Side-chain substitutions in a minibinder against the ZBTB44 BTB domain

The target is the BTB domain of mouse zinc finger and BTB domain-containing protein 44 (ZBTB44).

Target sequence: CDITIRVQDKIFRAHKVVLAACSDFFRTKLVGQTEDENKNVLDLHHVTVTGFIPLLEYAYTATLSINT

Starting sequence of the 80-residue minibinder: SMAVKKIEILFIKMINILRNYVKKGYSKKSISMMALLITSMMSNKVKKVLKKNSKSTRKKILKVHKKSLLKIKKILKKIN

Folding the sequences together gives this model.
């Protein structure tokens, strides 16, 4: 994992490439970050954990469903 | 077609997350932010599915996408 996402004081660790592959919102937010900003932390304001979890699951299912 | 039905089901699930936000009384900012995420994911999914489907199936998928965006727009207008 190369990104930490904070939602309602909960922490989710994820992969930038997975989130960017399924969402222009994440692609825009994550591509502009550099190593000298060294945050790799995204505060996802105004979103609830219960709303975020199914979207995160979708992102990983959609990106990784091309298994052999 | 199966592709059209699968994307329709997926988008209904996404819209229902947003409807649950409204039902629970979450703030305008929360509903707007969730709608932004959902819309972004819907658009990306449509792009991927269009590449894999025939011209007539693409038309049906785009219609489902447009209908889904209108539902989200109505939800956002209701909460002001």
């Amino acid at each position: 994992c190369d990104i930490t996402i904070r939602v309602q004081d909960k922490i989710f660790r994820a992969h930038k490439v997975v989130l960017a592959a399924c969402s222009d919102f994440f692609r825009t937010k994550l591509v502009g970050q550099t190593e000298d900003e060294n945050k790799n932390v995204l505060d996802l304001h105004h979103v609830t954990v219960t709303g975020f979890i199914p979207l995160l699951e979708y992102a990983y299912t959609a990106t990784l469903s091309i298994n052999t | 077609s199966m592709a059209v039905k699968k994307i329709e089901i997926l988008f209904i699930k996404m819209i229902n997350i947003l409807r649950n936000y409204v039902k629970k009384g979450y703030s305008k900012k929360s509903i707007s932010m969730m709608a932004l995420l959902i819309t972004s994911m819907m658009s990306n999914k449509v792009k991927k599915v269009l590449k894999k489907n025939s011209k007539s199936t693409r038309k049906k998928i785009l219609k489902v996408h447009k209908k889904s965006l209108l539902k989200i727009k109505k939800i956002l207008k209701k909460i002001n």

All structures of the complex are computed models, and the binding outcomes drawn from them are predictions, not measurements.

The first variant combines K29S and N44H in the binder's second helix and is predicted to destabilize the complex greatly. In the starting design, Lys29 rests against target His46, while Asn44 touches target Cys22 and hydrogen-bonds to the backbone of target Ala21. The variant cannot be placed reliably on the target, and either substitution could be responsible. The starting design remains the running best.

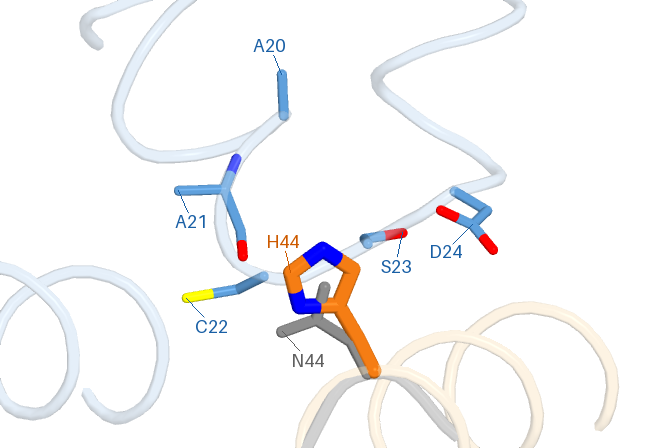
N44H near target Ala21, Cys22 and Asp24, with the old side chain in gray, the new one in orange and target residues in blue. Throughout, dashed lines are the polar contacts of just the one model drawn; the description keeps to bonds found in a majority of the models.

K28P, also in the second helix, is predicted to impair binding. Binder Lys28 has no consistent partner on the target, so contacts do not explain the result. Proline lacks a backbone amide hydrogen and may disturb the helix, although the variant's bound arrangement is uncertain.

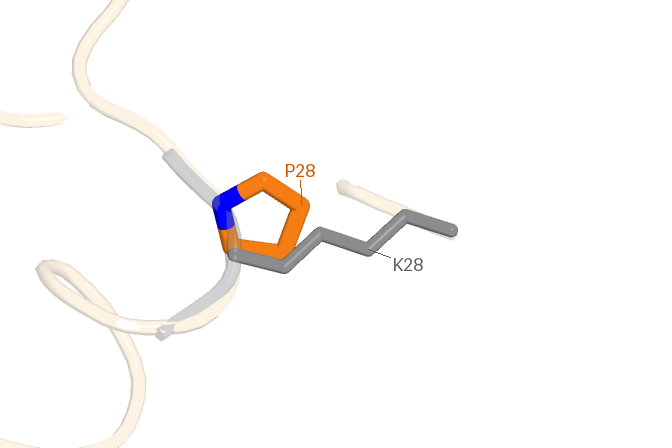
K28P, with no target residue close enough to be drawn.

With M41E, the design is expected to be a much weaker binder. Met41, on the second helix, lies against target Leu55 and Tyr58. No dependable complex emerges with glutamate, probably because burying a charge against these hydrophobic side chains is costly.

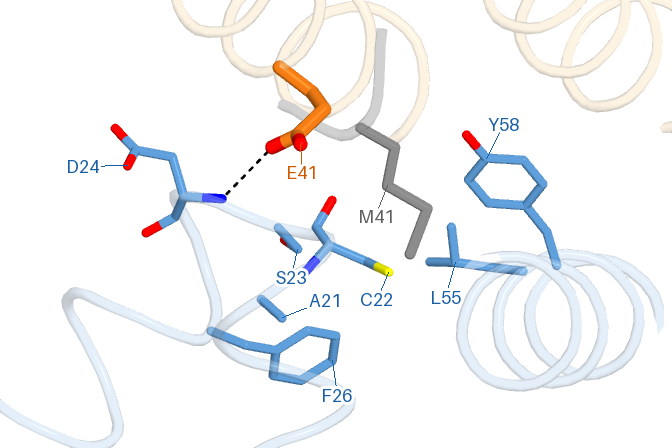
M41E near target Phe26, Leu55 and Tyr58.

Y21L, in the first helix, is predicted to destabilize the complex. Binder Tyr21 covers target Thr48 and Gly51 and hydrogen-bonds to the backbone and side chain of that threonine. Leucine has no hydroxyl and meets target Thr50 instead. New contacts elsewhere, including binder Ile17 with target Leu55, apparently fail to compensate.

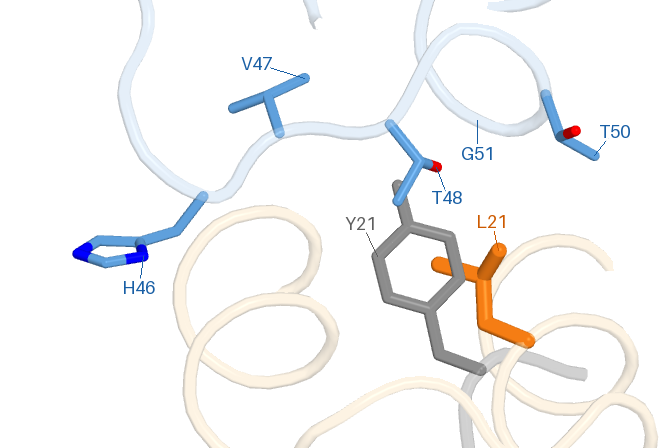
Y21L near target Thr48, Thr50 and Gly51.

The second-helix substitution S40T is predicted to impair binding severely. Binder Ser40 hydrogen-bonds to target Ser23 and to the backbone of target Asp24 and Phe25. Threonine keeps a hydroxyl, yet the variant finds no clear seat, suggesting that the added methyl group crowds the site or misdirects the hydroxyl.

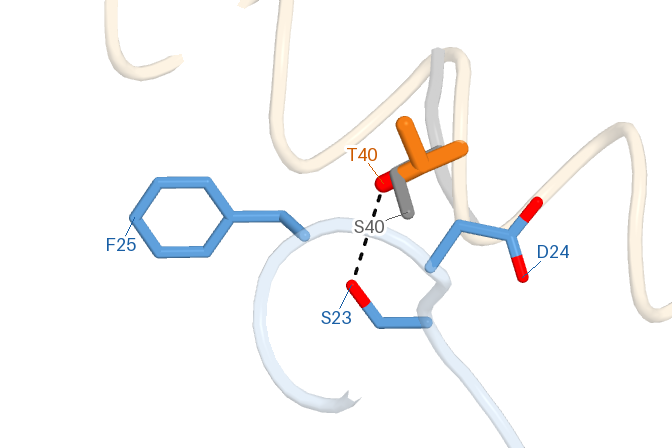
S40T near target Ser23, Asp24 and Phe25.

Together, M34R and K45D in the second helix are expected to give a far weaker binder. Met34 sits against target Gly51 and Leu55, whereas Lys45 only grazes target Tyr58. Arginine on a nonpolar patch seems the likelier problem, but the variant's placement is unresolved and neither substitution is tested alone.

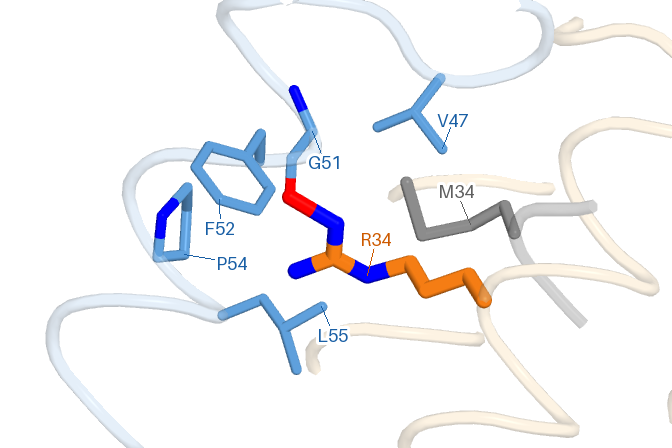
M34R near target Val47, Gly51 and Leu55.

For L36A, the prediction is a strongly destabilized complex. Leu36, on the second helix, leans on the ring of target Phe25. Alanine may give up hydrophobic cover or support for neighboring binder residues, but there is no trustworthy bound model to show which.

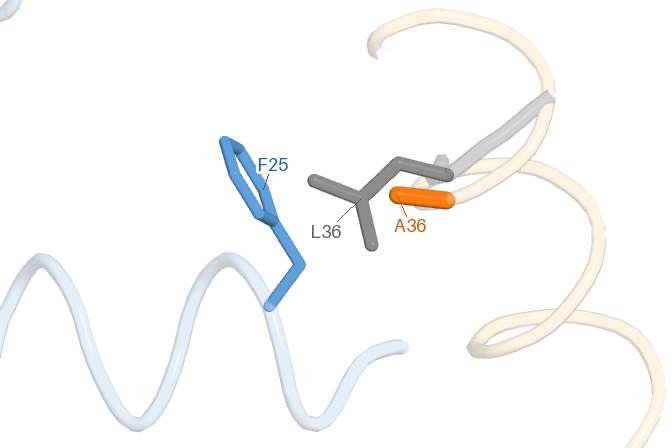
L36A near target Phe25.

K29E is predicted to impair binding. Glutamate lies against target His46 just as lysine does, so the contacts leave the loss unexplained. The reversal of charge is a possible cause.

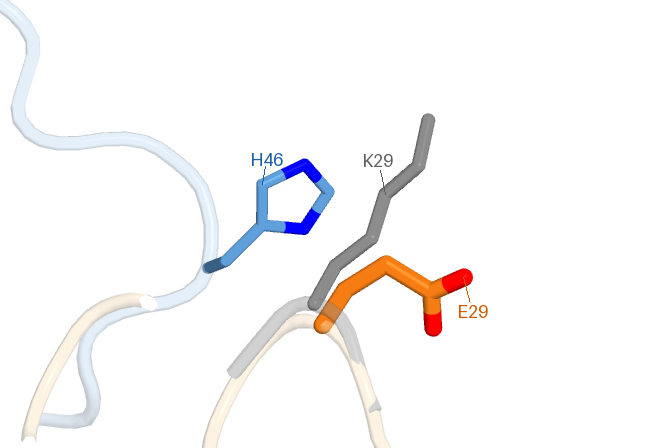
K29E near target His46.

The pair S40D and S43A, both in the second helix, is predicted to stabilize the complex greatly. Binder Asp40 keeps the hydrogen bonds to target Ser23 and the backbone of target Asp24 and Phe25, and now also fits closely against Ser23 and Asp24. A carboxylate is a good acceptor for backbone amides, which may outweigh the nearby negative charge of Asp24. Binder position 43 makes no lasting contact before or after, but alanine could favor the helix, so the credit cannot be assigned to either substitution. Among other shifts, binder Met33 gains contact with target His46 and binder Leu37 parts from target Phe26. Both substitutions are carried forward in the new running best.

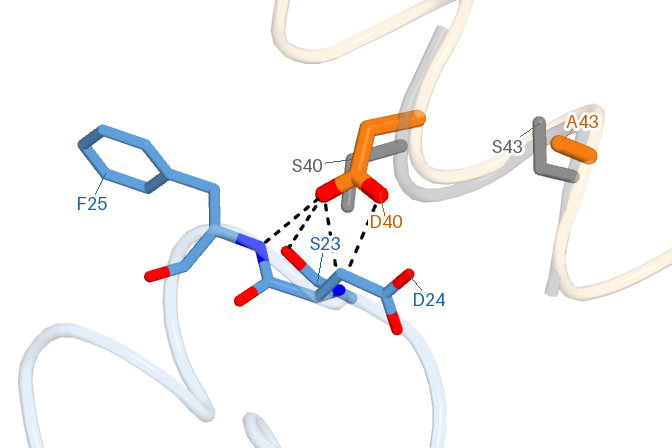
S40D and S43A, with target Ser23, Asp24 and Phe25.

On this background, K28P is again expected to give a weaker binder. Neither lysine nor proline engages the target consistently, which is compatible with an effect on the binder's own helix.

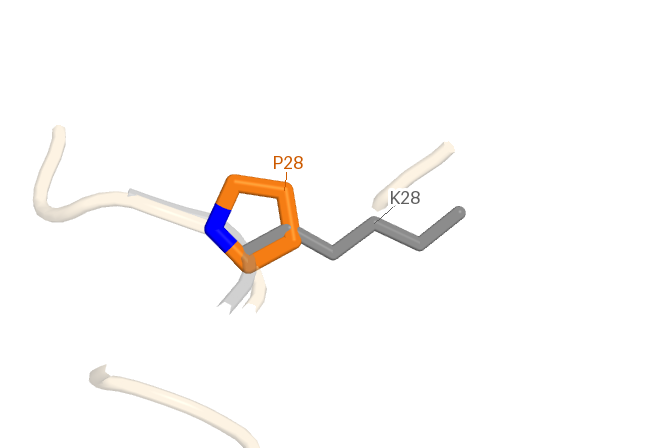
K28P, with no target residue within drawing distance.

L37S is predicted to impair binding sharply. From the second helix, Leu37 bridges target Phe25 and Leu55. Serine is small and polar and would probably leave this hydrophobic space unfilled, and the variant adopts no well-defined position on the target.

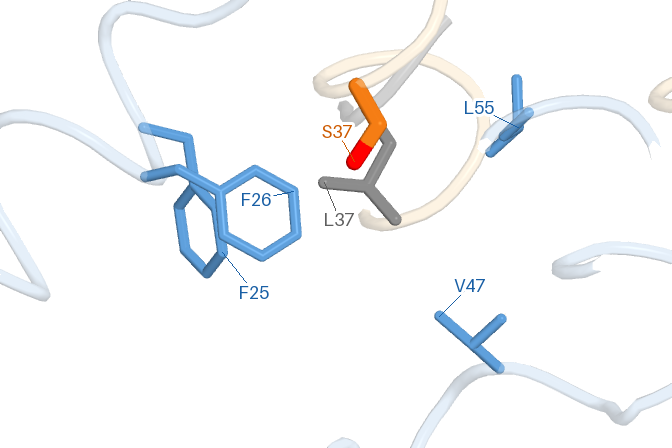
L37S near target Phe25, Phe26, Val47 and Leu55.

A variant carrying Y21N and D40Y is predicted to destabilize the complex severely. Asparagine may be too short to replace binder Tyr21 at target Thr48, and tyrosine too bulky to replace binder Asp40 beside target Ser23. No reliable arrangement is found, and the two effects cannot be separated.

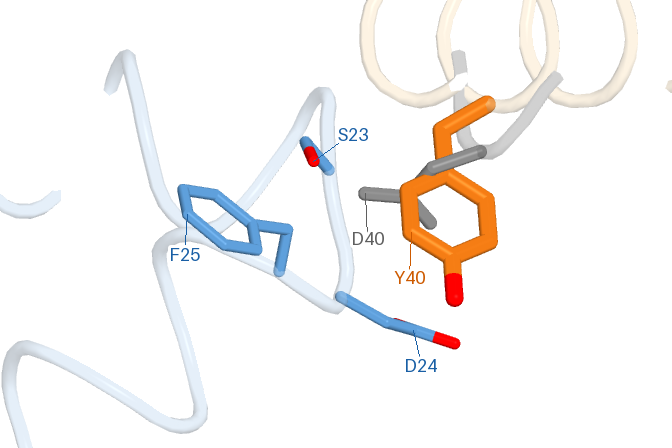
D40Y near target Ser23, Asp24 and Phe25.

Combining Y21F with L36E is expected to make a much weaker binder. Phenylalanine lacks the hydroxyl that binder Tyr21 offers target Thr48, while glutamate puts a charge where binder Leu36 meets target Phe25. Either change could explain why the models settle on no clear complex.

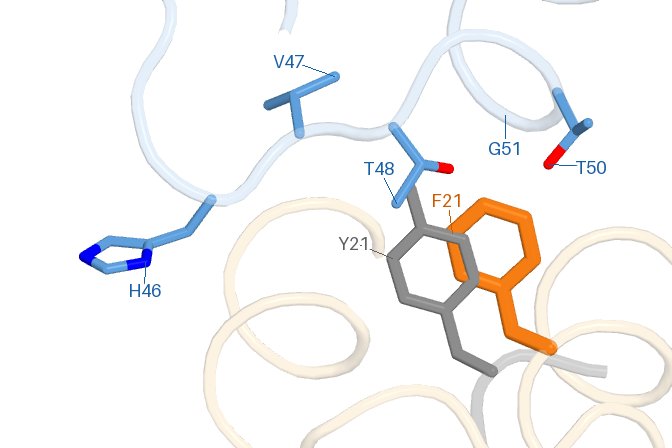
Y21F near target Thr48 and Gly51.

D40K is predicted to impair binding greatly. Lysine might seem a natural partner for target Asp24, but the variant has no convincing bound structure. The likely inference is that accepting hydrogen bonds from the target backbone, as binder Asp40 can, matters more than complementing the nearby charge.

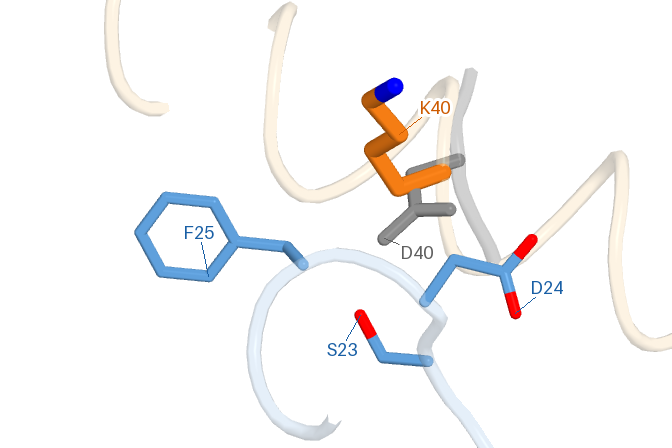
D40K near target Ser23, Asp24 and Phe25.

With L36I and L37M, a large destabilization of the complex is predicted. Binder Ile36 loses the contact that leucine makes with target Phe25, and binder Met37 keeps target Leu55 but trades Phe25 for Phe26. Binder Met33 also leaves target His46. Both new residues are hydrophobic, so shape around target Phe25 appears to matter, though their separate contributions are unknown.

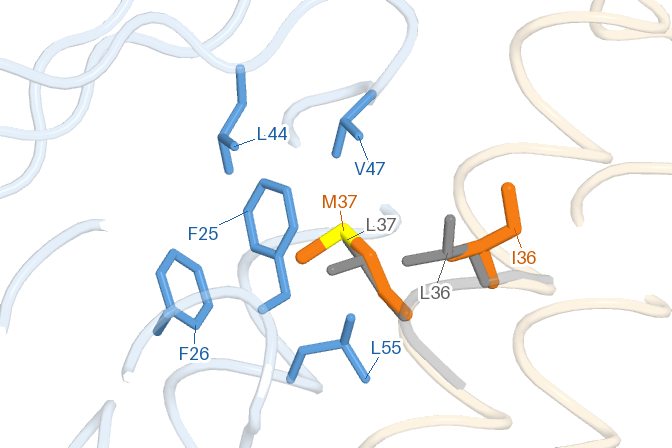
L36I and L37M, with target Phe25, Phe26 and Leu55.

M33F, in the second helix, is expected to yield a weaker binder. Met33 touches target Phe25, His46 and Val47, whereas phenylalanine misses His46. Binder Leu36 also loses target Phe25, although other contacts form, such as binder Met34 with target Val47. A rigid ring may follow this surface less well than flexible methionine.

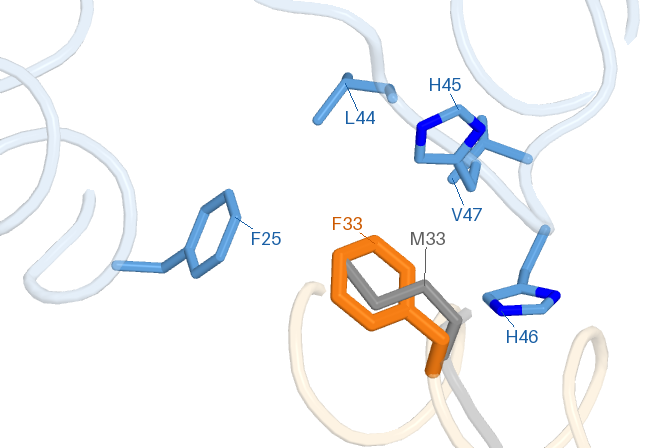
M33F near target Phe25, His46 and Val47.

Y26Q, in the loop between the first two helices, is predicted to improve binding. Binder Tyr26 rests on target Thr48, which glutamine only brushes. Elsewhere, binder Lys6 gains a hydrogen bond to target Thr68, and binder Met34 and Ile38 reach target Val47 and Leu55, respectively. Binder Tyr21 loses its hydrogen bond to the Thr48 side chain, and binder Leu36 leaves target Phe25. Removing the ring may let the helices settle more favorably, though the local contacts alone do not explain the gain. Y26Q joins the running best.

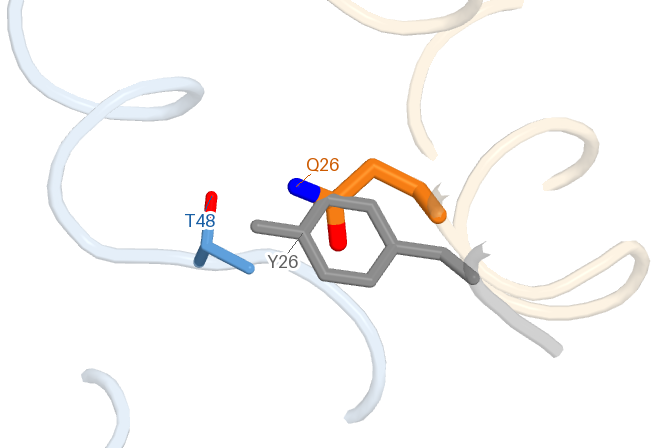
Y26Q near target Thr48.

D40M is predicted to destabilize the complex greatly. Methionine cannot reproduce the hydrogen bonds of binder Asp40 to target Ser23, Asp24 and Phe25, which plausibly explains why the variant cannot be positioned with any certainty.

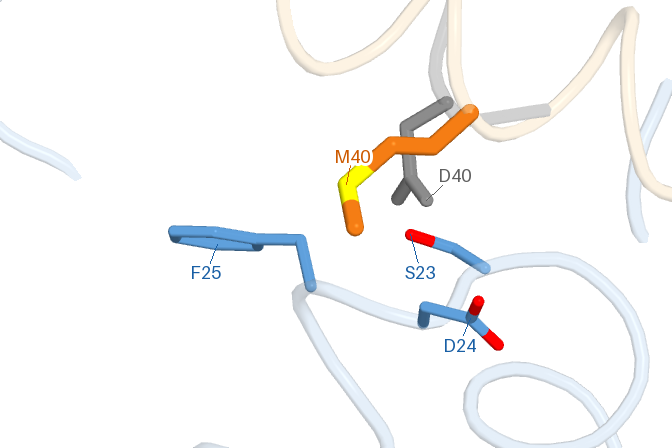
D40M near target Ser23, Asp24 and Phe25.

K48I, in the second helix, leaves predicted binding essentially unchanged. Binder Lys48 hydrogen-bonds to the backbone of target Ala21, a residue that isoleucine scarcely reaches. The bond from binder Lys6 to target Thr68 also disappears, suggesting that neither interaction is essential. The substitution is not kept.

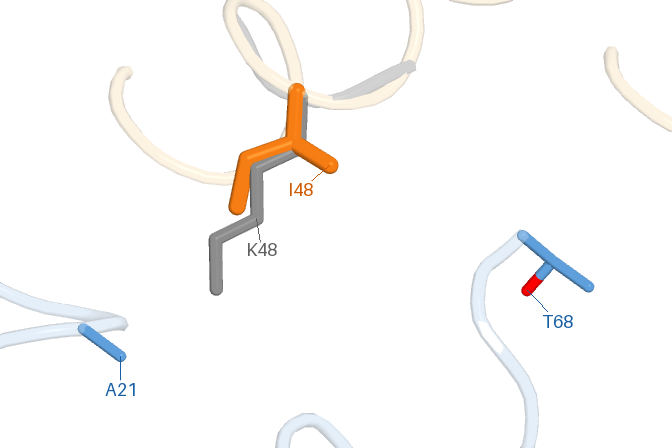
K48I, with target Ala21 and Thr68.

The best design overall carries Y26Q, S40D and S43A. Its interface is modeled with confidence, and it is expected to be a much stronger binder than the starting design.

Final sequence: SMAVKKIEILFIKMINILRNYVKKGQSKKSISMMALLITDMMANKVKKVLKKNSKSTRKKILKVHKKSLLKIKKILKKIN

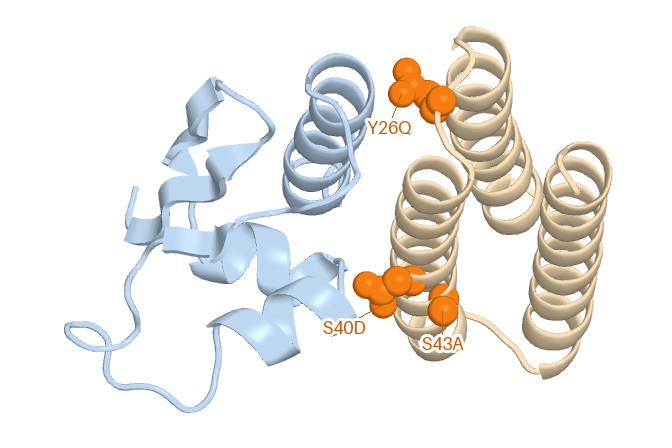
The whole final complex, with the target in pale blue, the binder in pale orange and the side chains that differ from the start as orange spheres.

Against this target, the predictions favor a hydrophobic helical face with polar anchors at its edges. Binder Met33, Met34, Leu37, Ile38 and Met41 cover the surface around target Phe25, Val47, Leu55 and Tyr58, where nonpolar, nonaromatic side chains fare best. Leucine is also preferred at binder position 36, even though its contact is absent from the final model. Binder Leu10, Met14 and Ile17 extend the cover over target Tyr58 and Pro54, but are untested.

At the edges, the predictions favor a short hydrogen-bond acceptor at binder position 40, facing target Ser23 to Phe25, with the best result from aspartate accompanied by Ala43. They also favor tyrosine at binder position 21, bonded to the backbone of target Thr48, and glutamine over tyrosine at binder position 26, while binder position 48 tolerates isoleucine. They disfavor charged or small residues on the hydrophobic face and, elsewhere in the binder, proline at 28, glutamate at 29, and β-branched or long side chains at 40.